A binder to small ribosomal subunit protein bS6 faced a mixed chemical problem at this site. The face of a β-sheet and its adjoining loops presented aliphatic and aromatic side chains among charged ones, so nonpolar surface had to be covered without leaving polar groups buried and unpaired.

The target sequence was: MRHYEAMILLTPELNDEQVEATLSRYQKVIQDQGGTVHEAGLWEKGRRPLAYPIRKKTEGIYLLMQFEAEAETPKELDRLLRIDDVVLRHIVLRQDPHEE

The starting binder, a nanobody, was: EVQLVESGGGLVKPGGSLRLSCAASGFTLSRYLMAWFRQAPGKEREFVSAIITDELTLYARSVKGRFTISRDNAKNSLYLQMNSLRAEDTAVYYCAARENGIWAILRGEGLYWGQGTLVTVSS

This is the structural model for those sequences.
């Protein structure tokens, strides 16, 4: 098990229910593969300004997750995030409290 | 030894511009999460901006469109370009760094800190 952190930028067009559903869906992806989500949520509530427009959006909704998982899980998460129309951008970073 | 040294603070009139610099030593800046925080008198230190990757930068709502964070990996330095300055931007500005942990950098938890540089916006 390794420690990971994901930041997911969602289109500002989602309502609060759709944002929560999206967060829950990605938590389930991690959990279904035997991972553990330690923290998940929005970086401050509401829309956040972007450094530059993405697909003509000037705002977005930032989600963050910290989780432990086998190495295959962040690969699958990355794959799913790339094809999700509501995801403007994402990053998955390995947090390595030791080596690797 | 990790060290961060801010410079470029000073007195500026409202509507003016200022560029802050942060020289890093003891680590490779491009491998770290980097941020600017500020602390106004009598207030808690607050997040201003961060570089997560060269392609992912974050800004507090209060500075969006006015401030630009950047870095120069060859000089191992972080910058904050501040335009359209307002009186409420008056604060000590701190450079901060952490090896990883996006939540930690955003929350100001467990960071390496510089000594700060004072920015005063006043007529």
């Amino acid at each position: 098990m390794r420690h990971y952190e994901a930041m997911i930028l969602l289109t500002p067009e989602l309502n609060d229910e759709q944002v929560e559903a999206t967060l829950s869906r990605y938590q389930k992806v991690i959990q279904d593969q035997g991972g553990t989500v330690h923290e998940a949520g929005l970086w401050e509530k509401g829309r956040r300004p972007l450094a530059y427009p993405i697909r003509k959006k000037t705002e977005g909704i930032y989600l963050l997750m910290q989780f432990e998982a086998e190495a295959e899980t962040p690969k699958e998460l990355d794959r799913l995030l790339r094809i999700d129309d509501v995801v403007l951008r994402h990053i998955v970073l390995r947090q390595d409290p030791h080596e690797e | 030894e990790v060290q961060l040294v801010e410079s470029g603070g000073g007195l500026v009139k409202p509507g003016g511009s200022l560029r802050l610099s942060c020289a890093a030593s003891g680590f490779t800046l491009s491998r770290y999460l980097m941020a600017w925080f500020r602390q106004a008198p009598g207030k808690e230190r607050e997040f201003v901006s961060a570089i997560i990757t060269d392609e992912l930068t974050l800004y507090a709502r209060s500075v969006k469109g006015r401030f630009t964070i950047s870095r120069d990996n060859a000089k191992n330095s972080l910058y904050l370009q501040m335009n359209s300055l307002r009186a409420e931007d008056t604060a000590v500005y701190y450079c901060a760094a952490r090896e990883n942990g996006i939540w930690a950098i955003l929350r100001g938890e467990g960071l390496y800190w510089g000594q700060g540089t004072l920015v005063t916006v006043s007529s």

Residues were numbered sequentially along each chain, not by an antibody scheme. All structures and effects on binding were a prediction model's estimates, presumably reasonable but never measured. Each mutant was made from the working design, the best binder up to that point.

The first mutant, Leu106Val, shortened a residue in the binder's CDR3 loop that lay against target Trp43. It was predicted to underperform the working design. Valine still touched Trp43, and binder Leu56 gained a contact with target Met7, so the contacts did not explain the decline. Perhaps the shorter, β-branched side chain fitted the indole less closely.

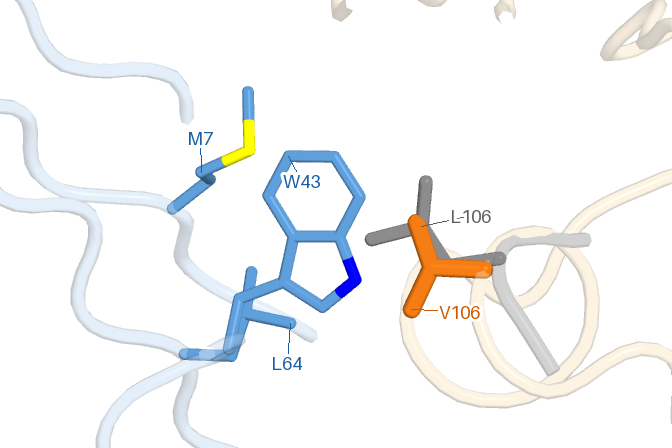
Leu106Val is shown with the old side chain in gray, the new one in orange, and target Met7, Trp43 and Leu64 in blue. The close-ups each come from a single predicted structure, whose polar contacts are dashed; the text counts only contacts that most of the models share.

Gly101Ser added a side chain where CDR3 had only grazed target Glu5 and Gln95. Predicted affinity was higher, and this mutant became the working design. Serine formed a hydrogen bond to Glu5, although binder Ile102 ceased to rest against that residue. A hydroxyl is a compact donor for a carboxylate, which probably accounted for the gain.

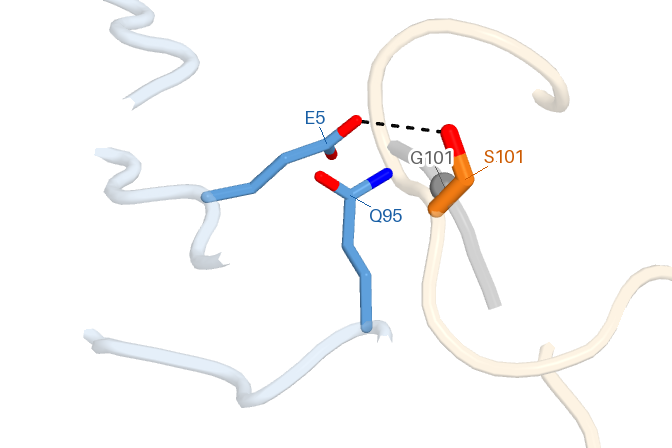
Gly101Ser is shown beside target Glu5 and Gln95.

Ile102Leu and Arg107Lys were made together in CDR3. The isoleucine had hydrogen-bonded through its backbone to target Glu5 and nestled against Met7, Leu64 and Leu93, while the arginine had formed a salt bridge with target Glu39. The pair was computed to be unfavorable for binding. Leucine kept the backbone bond but traded packing against Leu64 for Glu5, and lysine found no stable partner. This mutant alone could not show which loss mattered.

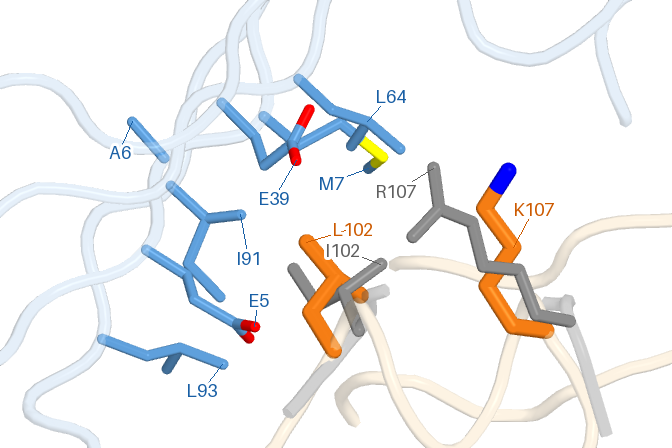
Ile102Leu and Arg107Lys are shown with target Glu5, Met7, Glu39, Leu64 and Leu93.

Ile102Lys replaced the same isoleucine, seated among target Met7, Leu64 and Leu93, with a charged residue. The binder was predicted to fall far short of the working design, and it could not be placed reliably on the target. A likely cause was the cost of stripping water from an ammonium group in nonpolar surroundings.

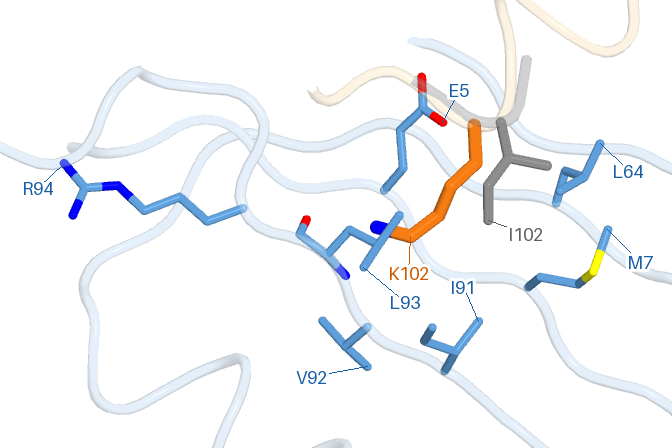
Ile102Lys is laid onto the earlier design's pose, near target Glu5, Met7, Leu64 and Leu93.

The next mutant combined Tyr59Trp in CDR2 with Ser101Lys. The tyrosine had made a backbone hydrogen bond to target Arg48 and touched Ala51, and the serine had bonded to target Glu5. Modelled affinity was lower than that of the working design. Both new side chains merely brushed the target, and both hydrogen bonds disappeared. Either larger residue may have been hard to accommodate.

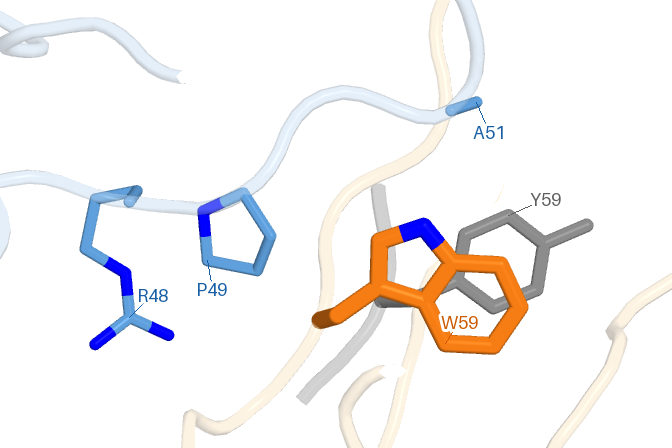
Tyr59Trp is shown with target Arg48, Pro49 and Ala51.

Trp103Phe reduced a CDR3 aromatic residue that had lain across target Glu39, Ala40 and Leu64, with its backbone bonded to Glu5. The mutation was predicted to be highly favorable and was carried forward. Phenylalanine kept the backbone bond and contacted target Glu5, Glu39, Leu64, Met65 and Gln66, suggesting that the smaller ring settled better onto the sheet. Elsewhere, binder Leu56 reached target Met7, while binder Ile102 left target Leu64 and binder Arg61 lost its bond to the backbone of target Arg47.

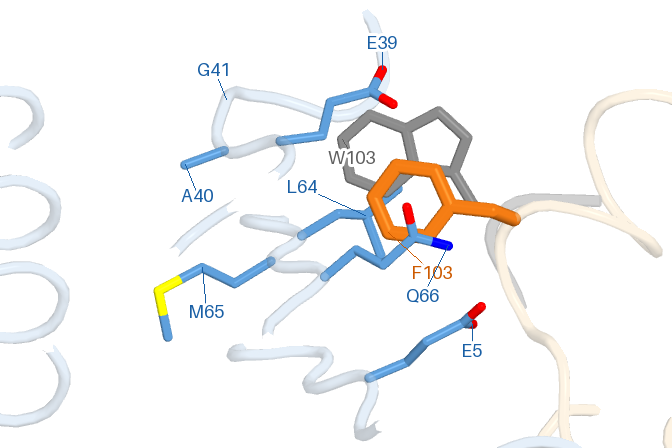
Trp103Phe is shown among target Glu5, Glu39, Ala40, Leu64, Met65 and Gln66.

Ile52Tyr and Ser101His placed rings at two binder positions, the first in CDR2 against target Ile91 and the second bonded to target Glu5. The mutant was expected to perform much worse than the working design. No dependable binding arrangement emerged, so crowding at either position remained a conjecture.

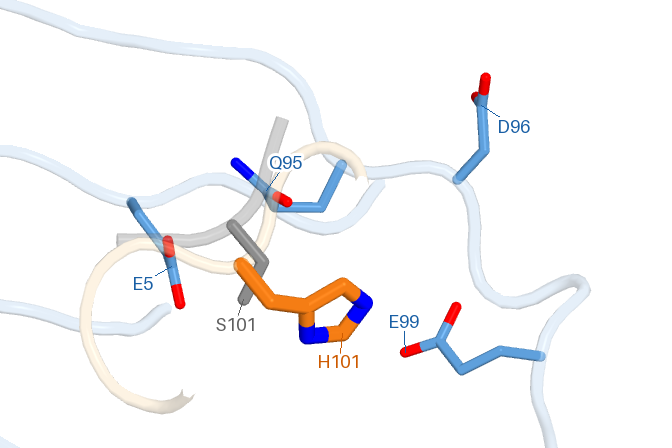
Ser101His is shown near target Glu5, Gln95, Asp96 and Glu99.

Thr53Ile altered a CDR2 residue that scarcely reached target Ile91, and its companion Ile102Tyr enlarged the residue resting on target Met7 and Leu93. Predicted affinity was far lower. Tyrosine kept those contacts and spread onto target Glu5, Ala6, Leu64 and Ile91, while the new isoleucine only skimmed Leu93. However, binder Glu55 lost its backbone bond to target Tyr52, and binder Leu56 left Met7. The bulky ring may have displaced CDR2, although the mutation within that loop could also have done so.

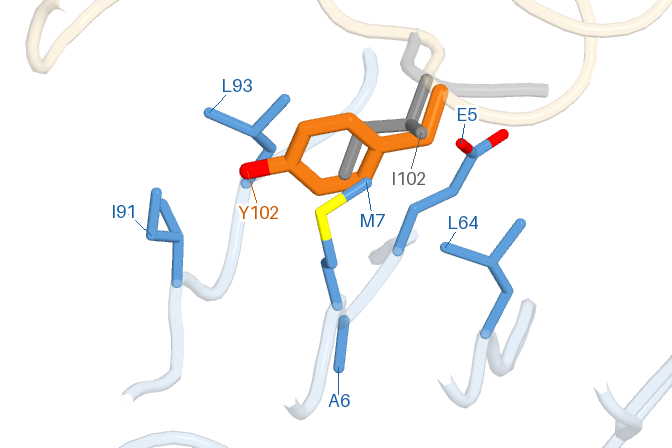
Ile102Tyr is shown with target Glu5, Ala6, Met7, Leu64, Ile91 and Leu93.

Glu99Asn removed a CDR3 charge lying near the like-charged target Glu100, and Phe103Met replaced the ring that touched target Glu5, Glu39 and Leu64 through Gln66. Together they were modelled as unfavorable. Asparagine made no lasting contact and methionine retained every partner of the phenylalanine, so the contacts offered no explanation. A flexible chain may have paid more entropy than a rigid ring to occupy that space, but neither mutation was tested alone.

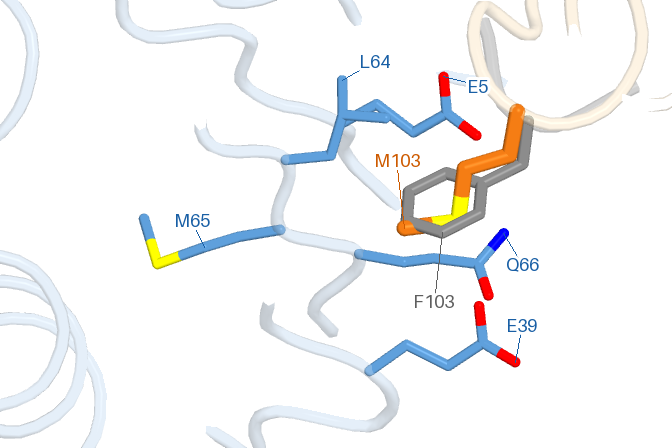
Phe103Met is shown with target Glu5, Glu39, Leu64, Met65 and Gln66.

Leu58Pro and Tyr59Gln changed neighbors in CDR2. The leucine had sat against target Met7, Trp43 and Tyr62, and the tyrosine's backbone had bonded to target Arg48. The binder was predicted to outperform the working design, and both mutations were kept. Proline retained the leucine's partners, while glutamine lacked the Arg48 bond and leaned on target Pro49. Proline may have stiffened the loop in a suitable shape, although the credit could not be divided.

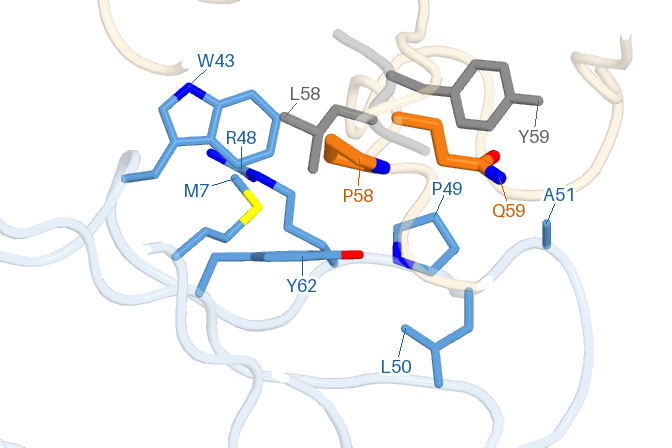
Leu58Pro and Tyr59Gln are shown with target Met7, Trp43, Arg48, Pro49 and Tyr62.

Ser101His, now made alone, replaced the hydroxyl bonded to target Glu5 with an imidazole. Computed affinity was lower. Yet histidine hydrogen-bonded to both target Glu5 and Gln95, and binder Leu56 gained a contact with target His90. These additions did not account for the result, and fitting the larger side chain may have cost more than they returned.

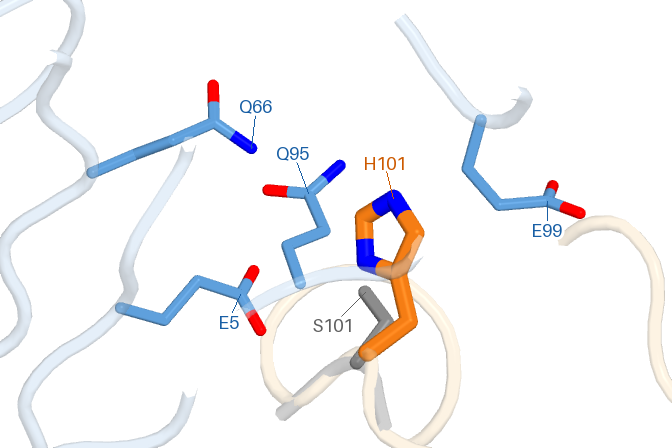
Ser101His is shown beside target Glu5, Gln66, Gln95 and Glu99.

Glu55Leu removed a CDR2 carboxylate paired with target Arg89, at a residue whose backbone bonded to target Tyr52. It had essentially no predicted effect and was not adopted. The backbone bond survived and the salt bridge did not. The ion pair may have been worth little more than the cost of desolvating its charges.

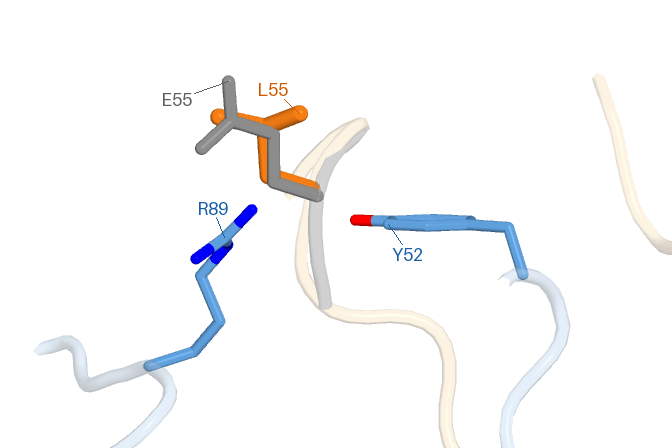
Glu55Leu is shown with target Tyr52 and Arg89.

Arg107Lys, on its own, changed the binder's partner for target Glu39. The mutant was predicted to perform like the working design, which kept its arginine. Lysine made no persistent contact, and binder Leu56 picked up target His90. This salt bridge also appeared dispensable, which pointed to Ile102Leu as the likelier liability in the earlier pair, although the background had since changed.

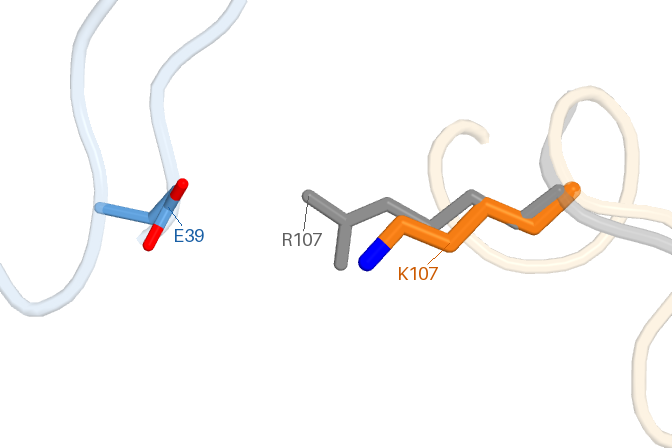
Arg107Lys is shown with target Glu39.

Leu56Phe enlarged a CDR2 residue lying on target Met7, Leu9 and Ile91, while Arg107Phe replaced the arginine paired with target Glu39. Expected affinity was much lower. Binder Phe56 additionally reached target Tyr62, Arg89 and His90, and Phe107 met target Trp43 and Leu64 in place of Glu39. Since losing the salt bridge had been tolerated with lysine, a poor fit of one or both rings was the more plausible cause.

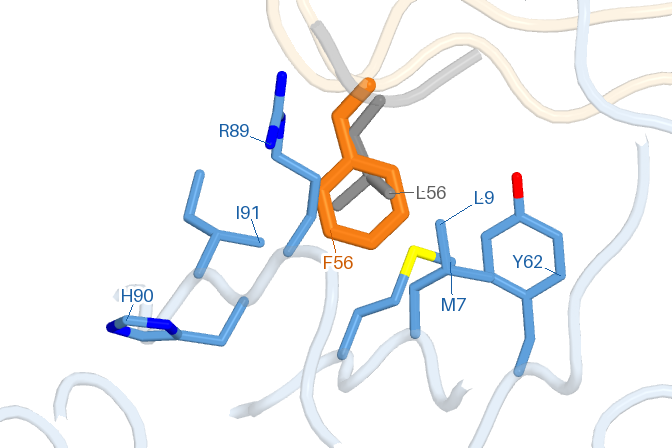
Leu56Phe is shown among target Met7, Leu9, Tyr62, Arg89, His90 and Ile91.

Ser101Tyr exchanged the small donor to target Glu5 for a phenol. The change was predicted to be unfavorable. The ring rested against target Glu5 and Gln95 without a hydrogen bond, presumably because its hydroxyl lay too far from the backbone to stand in for that of serine.

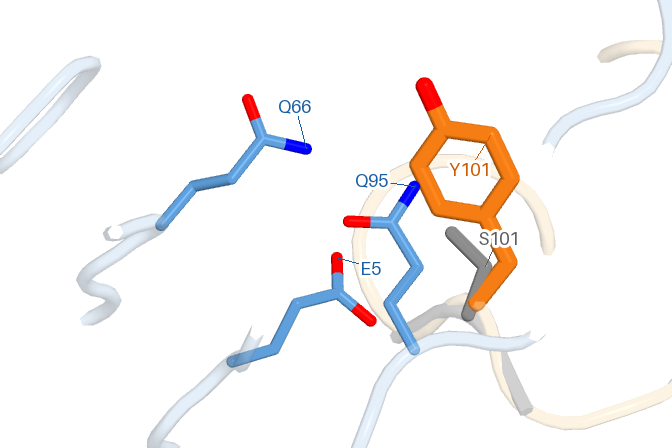
Ser101Tyr is shown with target Glu5, Gln66 and Gln95.

Ser101Ile and Phe103Leu put aliphatic groups in place of the serine bonded to target Glu5 and the ring lying on target Glu39 and Leu64 through Gln66. The binder was computed to underperform the working design by a wide margin, and its position on the target was uncertain. Loss of the hydroxyl, the flat ring or both may have unseated CDR3.

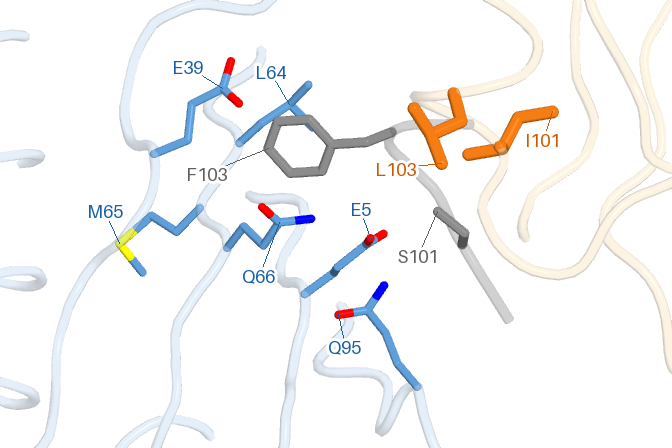
Ser101Ile and Phe103Leu are laid onto the earlier design's pose, near target Glu5, Glu39, Leu64, Gln66 and Gln95.

Pro58Leu restored leucine at the position touching target Met7, Trp43 and Tyr62, and Asn100Gly removed a CDR3 side chain in marginal contact with target Arg94 and Gln95. Predicted affinity was far lower. Both positions kept their partners, while binder Thr57 gained a backbone bond to target Tyr62 and binder Leu106 lost contact with target Leu64. Each mutation allowed more backbone freedom, so looser loops were a possible cause.

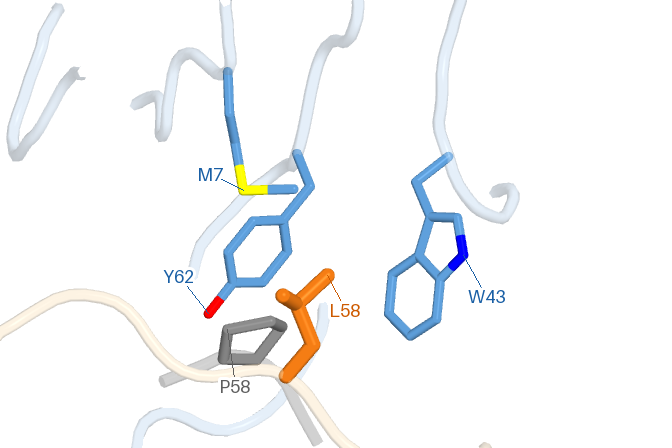
Pro58Leu is shown with target Met7, Trp43 and Tyr62.

The best design overall carried Leu58Pro, Tyr59Gln, Gly101Ser and Trp103Phe. Its interface was modelled with confidence, and it was predicted to bind far better than the starting nanobody.

Its sequence was: EVQLVESGGGLVKPGGSLRLSCAASGFTLSRYLMAWFRQAPGKEREFVSAIITDELTPQARSVKGRFTISRDNAKNSLYLQMNSLRAEDTAVYYCAARENSIFAILRGEGLYWGQGTLVTVSS

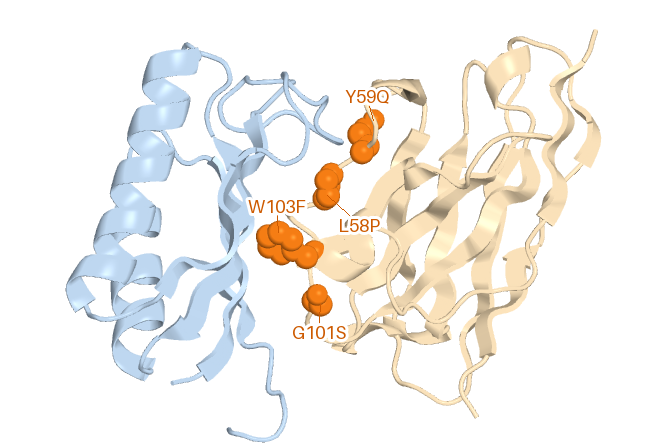
The whole final complex is shown with the target in pale blue, the binder in pale orange, and side chains that differ from the start as orange spheres.

The predictions favored a binder that covered the sheet with moderately sized nonpolar groups while supplying hydrogen bonds to target Glu5. In CDR3 this meant a small donor, serine, at position 101, isoleucine at 102 against target Met7 and Leu93, phenylalanine at 103 over target Leu64 through Gln66, and leucine rather than valine at 106 against target Trp43. In CDR2, Leu56 covered target Met7, Leu9 and Ile91, and Pro58 and Gln59 were favored as a pair. The salt bridges from binder positions 55 and 107 each appeared expendable. The predictions argued against bulky residues at 101 and lysine at 102 and, less directly because those mutations came in pairs, against aromatic rings at 52, 56, 102 and 107 or added loop flexibility. At this site they favored a close fit over additional contacts.